# Reading a nanobody interface on a staphylococcal integrase

The target is a site-specific integrase from Staphylococcus aureus, possibly just one domain of it: MKVQRIEVENKPYPLYLLLDKEYQLIEPVMKFIKYLDNTGKSPNTIKAYCYHLKLLYEFMEQRGVILNDINFELLADFVGWLRYPSASNVIDLQSKKAIREETTVNTILNVVMSFLDYLSSI

The starting binder, a nanobody of 121 residues, is our first lead: EVQLVESGGGLVQPGGSLRLSCAASGFSVSDNYLSWVRQAPGKGLEWIGRIETDGLRVYNPSLKSLVTISRDNSKNTLYLQMNSLRAEDTATYYCATKNEIPGTRDQDAYWGQGTTVTVSS

In silico complex, binder last:
Amino acid sequence: MKVQRIEVENKPYPLYLLLDKEYQLIEPVMKFIKYLDNTGKSPNTIKAYCYHLKLLYEFMEQRGVILNDINFELLADFVGWLRYPSASNVIDLQSKKAIREETTVNTILNVVMSFLDYLSSI
Amino acid sequence: EVQLVESGGGLVQPGGSLRLSCAASGFSVSDNYLSWVRQAPGKGLEWIGRIETDGLRVYNPSLKSLVTISRDNSKNTLYLQMNSLRAEDTATYYCATKNEIPGTRDQDAYWGQGTTVTVSS
Repeated sequence: MKVQRIEVENKPYPLYLLLDKEYQLIEPVMKFIKYLDNTGKSPNTIKAYCYHLKLLYEFMEQRGVILNDINFELLADFVGWLRYPSASNVIDLQSKKAIREETTVNTILNVVMSFLDYLSSI
Repeated sequence: EVQLVESGGGLVQPGGSLRLSCAASGFSVSDNYLSWVRQAPGKGLEWIGRIETDGLRVYNPSLKSLVTISRDNSKNTLYLQMNSLRAEDTATYYCATKNEIPGTRDQDAYWGQGTTVTVSS
């Protein structure tokens, strides 16, 4: 996954897109980024949102799932993965130090939920 | 069936220009998000840009001065105009789309065969 910096005609600021490993556009993310830009989110906020969504898509690739497969159980697994991406069981999770703080995980999850809410409304 | 056919590649001298074409069938270029991508020999892929359904052009900043993307809806064709070509622009150029119906479980990527541009004296 790659966050691609882009220049859009008529816009004096950078924007960002998410590309898959084959350098193909991830269209749901592109639509969300356009929505965020149109509703006044700053370019820096949009950049951060792109990097958070990159983590979601990396998780999905690792688990062999697509966006339409996402449910509450997969989101719970995603939260665990954000903290302990190498852990394979509960004992590993209890014995290892989390790589991300709880506040960072919550921020990423809030962006993912906002993204999913946006997609359900369109 | 979805098909993408690139053409217009060839040998060109440094400083020269070429226009590449991507003829699409099985879907409309005006309703879908086609991208231009290139791969230099022995290198990874590089995203060039796309044209939005509303006609806005979106570019990789490092290539913006080199290229202009356009389309002709009546011919169902996407174009890549390249100017002031340099040896490092030698590559195979592809048009590509991943999904013609966003939000489906269809994950098929559609690529053309590519057209090769060689910039050499």

The site includes a target strand from Gln4 to Val8 and a nearby stretch from Leu17 to Lys34. It mixes hydrophobic side chains, such as Ile6, Leu25 and Met30, with acidic ones, such as Glu9, Asp20 and Glu27. The nanobody meets it with its framework and its three variable loops, CDR1, CDR2 and CDR3.

Every structure and binding effect here comes from computation rather than measurement. Numbering runs sequentially along each chain, without an antibody scheme, and all mutations are in the binder.

## The loops around the acidic site

Would Arg57 to His with Asn99 to Lys be a gain or a loss for binding? Neither, by prediction. Arg57 pairs its backbone with target Glu9 and also forms a salt bridge to it. Histidine keeps the pairing and trades the bridge for hydrogen bonds, which may compensate. Position 99 has no lasting contact either way, and we keep the starting design.

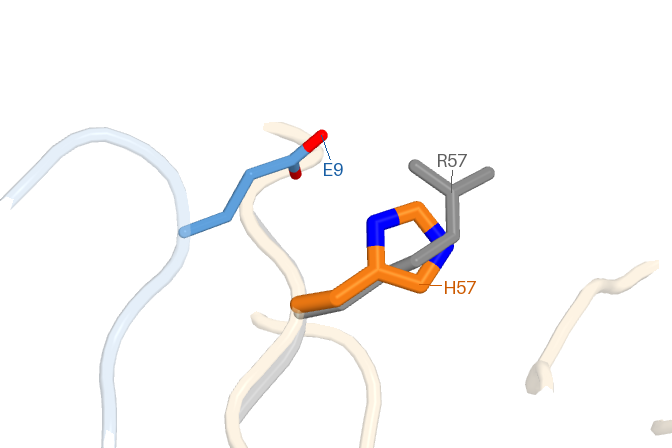
Arg57 to His beside target Glu9, with the old side chain in gray, the new one in orange and the target in blue. The close-ups each come from a single predicted structure, whose polar contacts are dashed; the text counts only contacts that most of the models share.

Should the mutant with Tyr33 to Leu and Gly103 to Arg bind worse than the current lead? No, it is expected to bind about as well. Tyr33 rests against target Glu27 and Met30, whereas leucine keeps only Met30, and Arg103 finds no stable partner. The aromatic ring seems dispensable, but the lead stays.

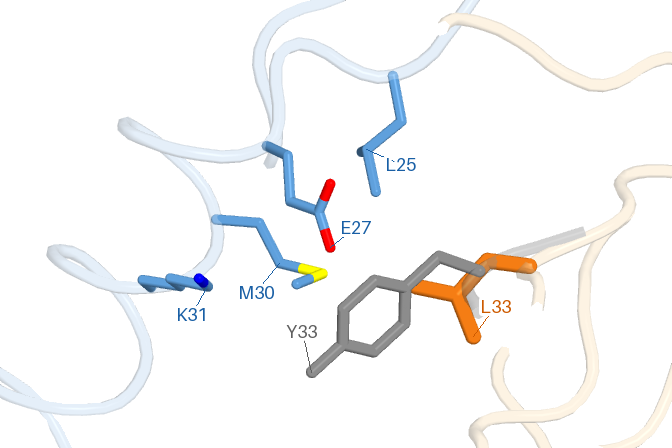
Tyr33 to Leu near target Glu27 and Met30.

Do Glu52 to Tyr, Leu56 to Ile and Arg105 to Ser compromise binding? Yes, predicted binding is weaker. In the lead, Glu52 grazes target Met30, Leu56 lies against target Val8, and Arg105 against target Ile66. The mutant cannot be placed reliably, so we cannot tell which change matters.

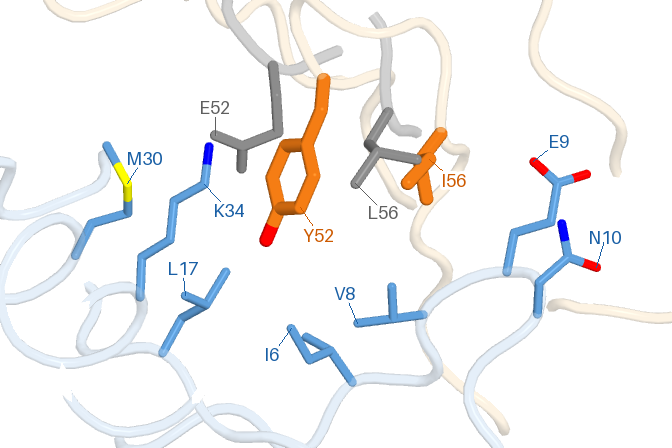
Leu56 to Ile and Glu52 to Tyr near target Val8, Met30 and Lys34.

Does the mutant with Ala96 to Ser and Lys98 to Asn show enhanced affinity? No, its computed affinity is greatly diminished. Ala96 only brushes target Gln24, but Lys98 leans on that residue and forms a salt bridge with target Asp20. Short, neutral asparagine cannot make such a bridge. That is a plausible cause, though we have two mutations and no trustworthy structure.

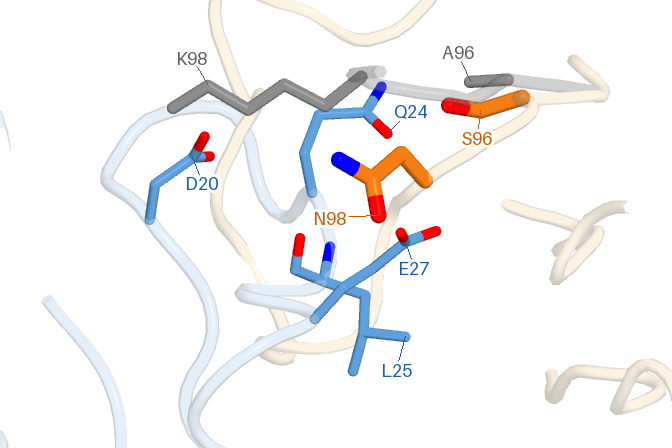
Lys98 to Asn and Ala96 to Ser, overlaid on the lead's pose near target Asp20 and Gln24.

Suppose we could order Gly55 to Glu, Tyr59 to Gly and Thr97 to Val together: should we expect better or worse binding? Far worse, and the modelled placement is uncertain. Positions 55 and 97 have little contact in the lead, but Tyr59 shares a backbone hydrogen bond with target Glu7. Glycine can make that bond too, yet its flexibility may loosen the segment.

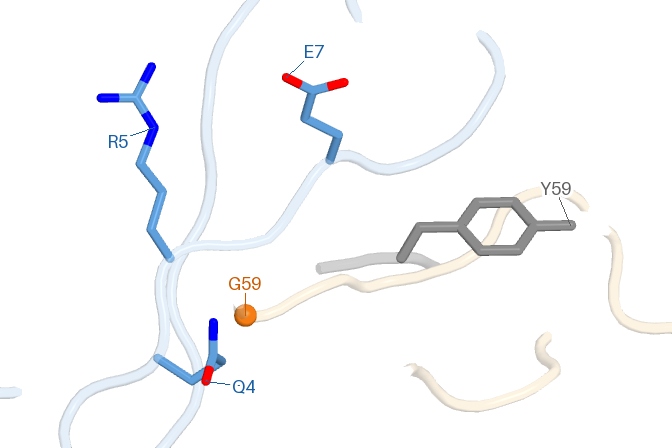
Tyr59 to Gly, overlaid on the lead's pose near target Gln4, Arg5 and Glu7.

Would Tyr59 to Trp, Ala96 to Tyr and Gln107 to Lys bring a gain or a loss? Neither is predicted. Trp59 keeps the backbone bond and spreads over target Glu7, Val8 and Glu9. Tyr96 settles against target Gln24, while Lys107 holds on to nothing. Extra contact need not improve a design, and these mutations are left behind.

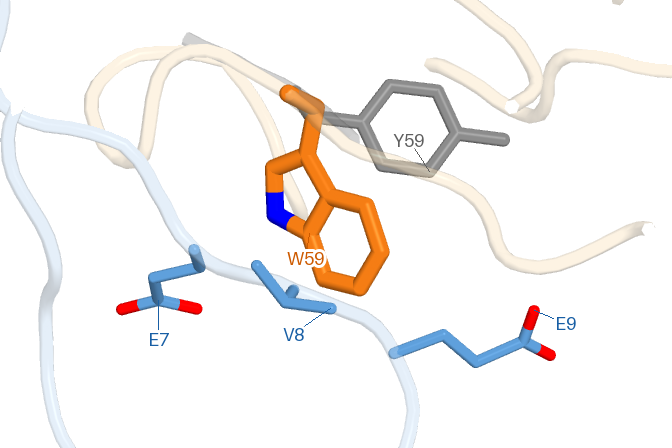
Tyr59 to Trp alongside target Glu7, Val8 and Glu9.

## The charged contacts of CDR2 and CDR3

As we choose what to keep, should Arg57 to Tyr, Asn99 to Asp and Gly103 to Arg bind worse than the current lead? Yes, far worse in the prediction, which yields no dependable complex. Positions 99 and 103 scarcely engage the target in the lead. Suspicion falls on removing the charge that pairs with target Glu9, although adding aspartate near an acidic site could also hurt.

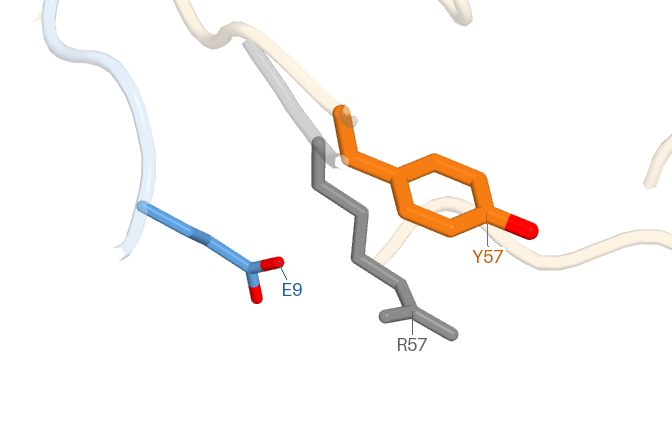
Arg57 to Tyr, overlaid on the lead's pose beside target Glu9.

Does combining Tyr33 to Asp, Arg57 to Tyr and Lys98 to Leu compromise binding? Yes, predicted binding falls steeply. The mutations remove the positive partners of target Glu9 and Asp20 and put an acid where Tyr33 meets target Glu27. Poor charge matching is a reasonable inference, but the mutant's own contacts are unresolved.

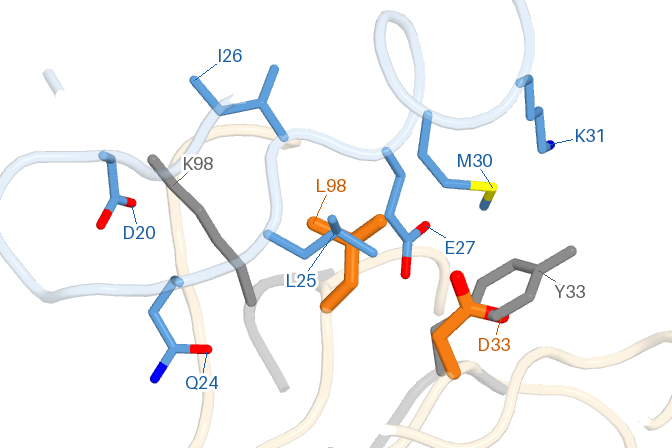
Lys98 to Leu and Tyr33 to Asp, overlaid on the lead's pose near target Asp20, Glu27 and Met30.

Is affinity enhanced by Pro102 to Asp, Arg105 to Lys and Gln107 to Gly? No, it is computed to be much lower, with no clear binding arrangement. In the lead, Arg105 rests on target Ile66, Gln107 skims it, and Pro102 has no regular partner. Removing a proline and adding a glycine may make CDR3 too mobile, and lysine may be an imperfect substitute for arginine.

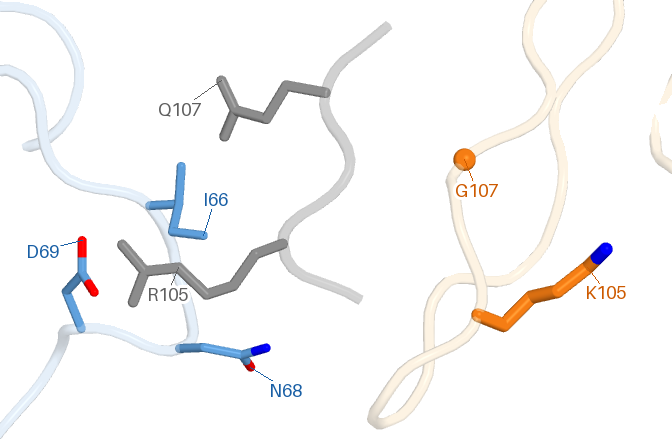
Arg105 to Lys and Gln107 to Gly, overlaid on the lead's pose near target Ile66, Asn68 and Asp69.

If we order Arg57 to Leu with Arg105 to Ser, should it bind better or worse? Predicted binding is far worse. Leucine cannot form a salt bridge with target Glu9, and serine offers little surface to target Ile66. Without a credible model of the complex or either mutation alone, we cannot divide the blame.

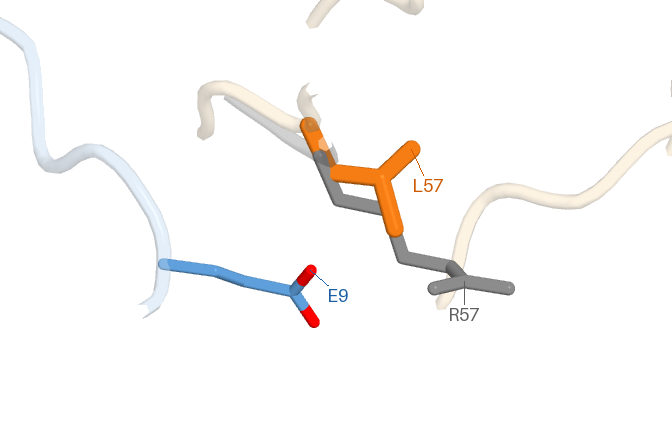
Arg57 to Leu, overlaid on the lead's pose beside target Glu9.

## The hydrophobic patch and its surroundings

Would Val58 to Leu with Ala109 to Thr be a gain or a loss? A predicted gain. Val58 touches target Ile6 and Val8, and the longer leucine keeps both while reaching target Met30. Ala109 hardly meets target Glu22, whereas threonine hydrogen-bonds to it and fits against it and target Gln24. Binder Arg50 also gains a salt bridge to target Glu27. Either mutation could be responsible, and both pass into the new lead.

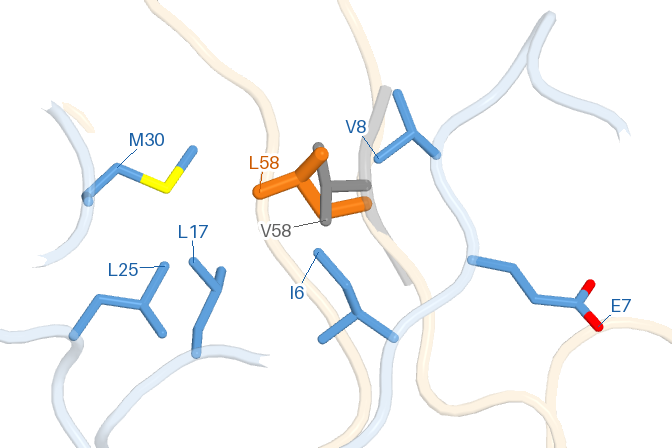
Val58 to Leu among target Ile6, Val8, Leu25 and Met30.

Should a mutant with Tyr33 to Phe, Thr97 to Glu and Lys98 to Arg bind worse than the current lead? No, it is expected to bind about the same. Phe33 still lies against target Glu27, and Glu97 has no lasting contact. Arg98 preserves the bridge to target Asp20 and adds a hydrogen bond to the backbone of target Leu25. Either long, positive side chain appears to serve here, and the lead is unchanged.

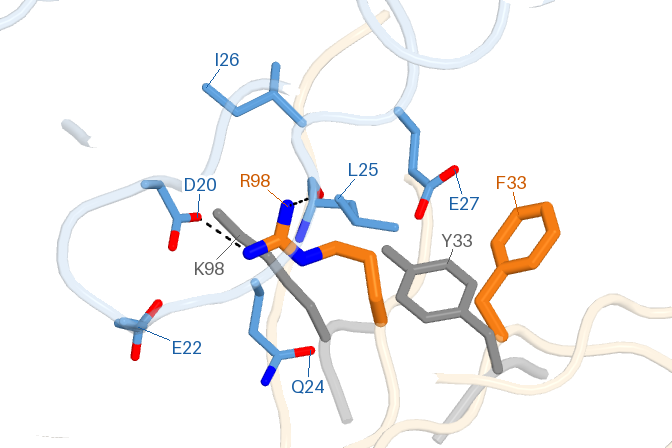
Lys98 to Arg and Tyr33 to Phe near target Asp20, Leu25 and Glu27.

Do Leu56 to Met, Arg57 to Ser and Arg105 to Phe compromise binding? Yes, modelled binding drops. Met56 keeps target Val8 but loses Glu9, while Ser57 retains the backbone pairing with Glu9 without the salt bridge. Arg105, which in this lead touches target Ile66 and bridges to Asp69, gives way to a ring lying against target Pro28, Leu67 and Leu119. The new contacts may not repay the lost charge pairs.

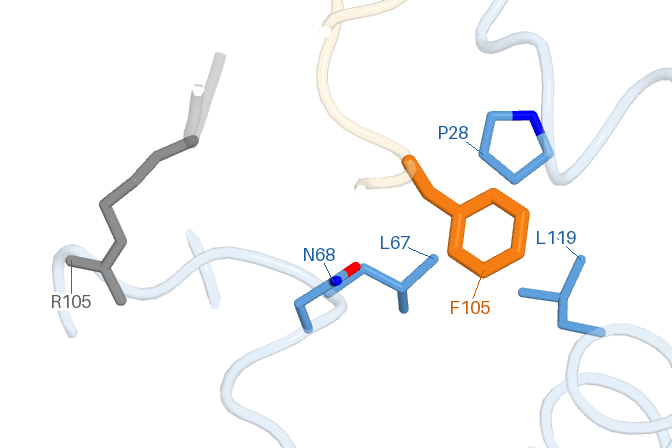
Arg105 to Phe near target Pro28, Leu67 and Leu119, with the earlier binder overlaid on the mutant's pose.

Does Tyr33 to Ala with Gln107 to Arg enhance affinity? Yes, computed affinity rises, and this becomes the current lead. Alanine gives up the contact with target Glu27, and neither residue at 107 engages the target consistently. The contacts do not explain the improvement.

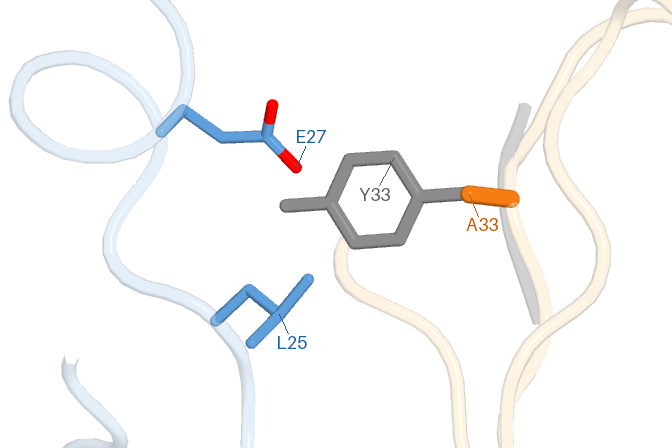
Tyr33 to Ala near target Leu25 and Glu27.

## The binder face opposite target Leu25

Before ordering Arg50 to Lys, Leu56 to Ala and Tyr59 to Asp, should we expect better or worse binding? Far worse, with no reliable placement predicted. In the lead, Arg50 touches target Leu25 and bridges to Glu27, while Leu56 covers target Val8 and Glu9. Aspartate at 59 would bring a negative charge near target Glu7, so repulsion is one possible cause.

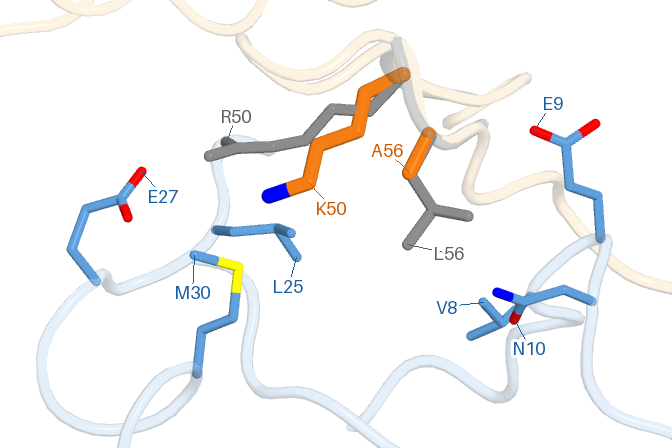
Arg50 to Lys and Leu56 to Ala, overlaid on the lead's pose near target Val8, Leu25 and Glu27.

Would Arg50 to Thr, Leu56 to Ser and Asp108 to Arg be a gain or a loss? A gain is predicted, and all three are carried forward. Thr50 keeps target Leu25 but loses the Glu27 bridge, and Ser56 leaves target Val8 and Glu9 to brush Lys34. Meanwhile, binder Glu52 and Leu58 reach target Leu25, and binder Asp54 forms a salt bridge with target Lys34. Smaller side chains may let CDR2 settle differently. Arg108 has no regular partner, though its charge might suit the acidic surface from a distance.

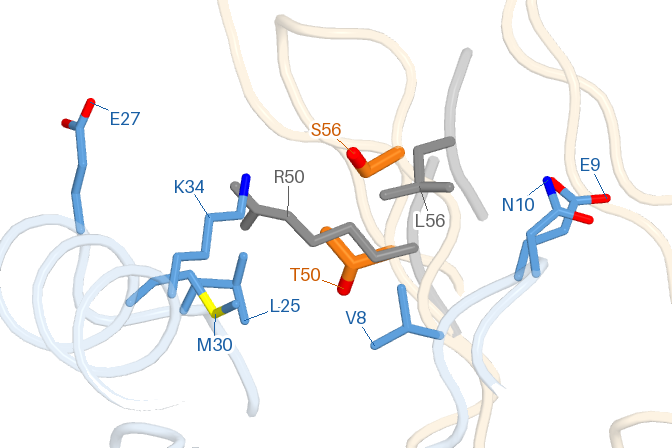
Arg50 to Thr and Leu56 to Ser near target Val8, Leu25, Glu27 and Lys34.

Should the mutant with Ser35 to Arg, Thr50 to Ser and Tyr59 to Glu bind worse than the current lead? Yes, it is predicted to be far worse, and its position on the target is uncertain. Ser35 hydrogen-bonds to target Gln24, where arginine may be too bulky. Serine at 50 offers target Leu25 less surface, and Glu59 again puts an acid near target Glu7. Any of these could contribute.

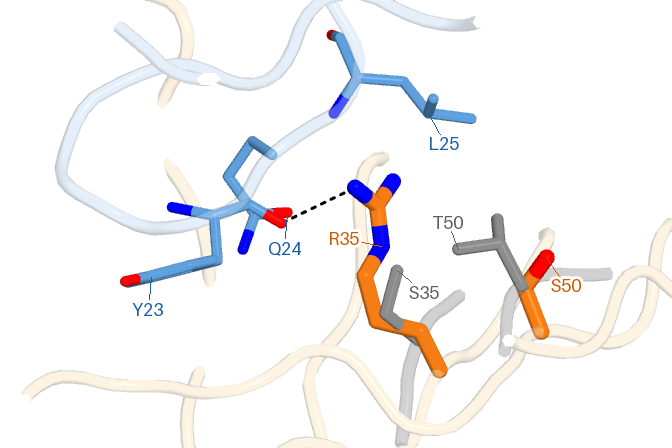
Ser35 to Arg and Thr50 to Ser, overlaid on the lead's pose near target Tyr23, Gln24 and Leu25.

## The whole interface

The best design overall carries Tyr33 to Ala, Arg50 to Thr, Leu56 to Ser, Val58 to Leu, Gln107 to Arg, Asp108 to Arg and Ala109 to Thr. It is predicted to bind far better than the start, and its interface is modelled with confidence.

Its sequence is: EVQLVESGGGLVQPGGSLRLSCAASGFSVSDNALSWVRQAPGKGLEWIGTIETDGSRLYNPSLKSLVTISRDNSKNTLYLQMNSLRAEDTATYYCATKNEIPGTRDRRTYWGQGTTVTVSS

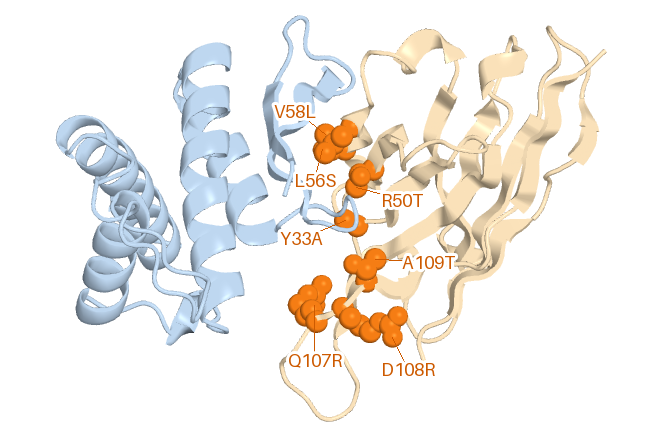
The final complex, with the target in pale blue, the binder in pale orange and side chains that differ from the start as orange spheres.

What does this target want from a binder? The predictions favor a hydrophobic center, with binder Leu58 against target Ile6, Val8, Leu25 and Met30. The framework extends it through Leu45 on target Tyr23, Trp47 on target Ile6 and Leu19, and Pro61 on the target strand. Binder positions 57 and 59 pair their backbones with target Glu9 and Glu7, and designs hold up with arginine or histidine at 57 and an aromatic ring at 59.

Around that center, the favored designs match polar groups: lysine or arginine at 98 for target Asp20, threonine at 109 for target Glu22, serine at 35 for target Gln24, and acids at 52 and 54 for target Lys34. They keep Arg105 and accept small side chains at 33, 50 and 56.

The predictions argue against neutral residues at 98, glycine or acids at 59, tyrosine, leucine or serine at 57, replacing Arg105, and possibly bulk at 35. Because every mutant combines changes, each of these preferences remains an inference.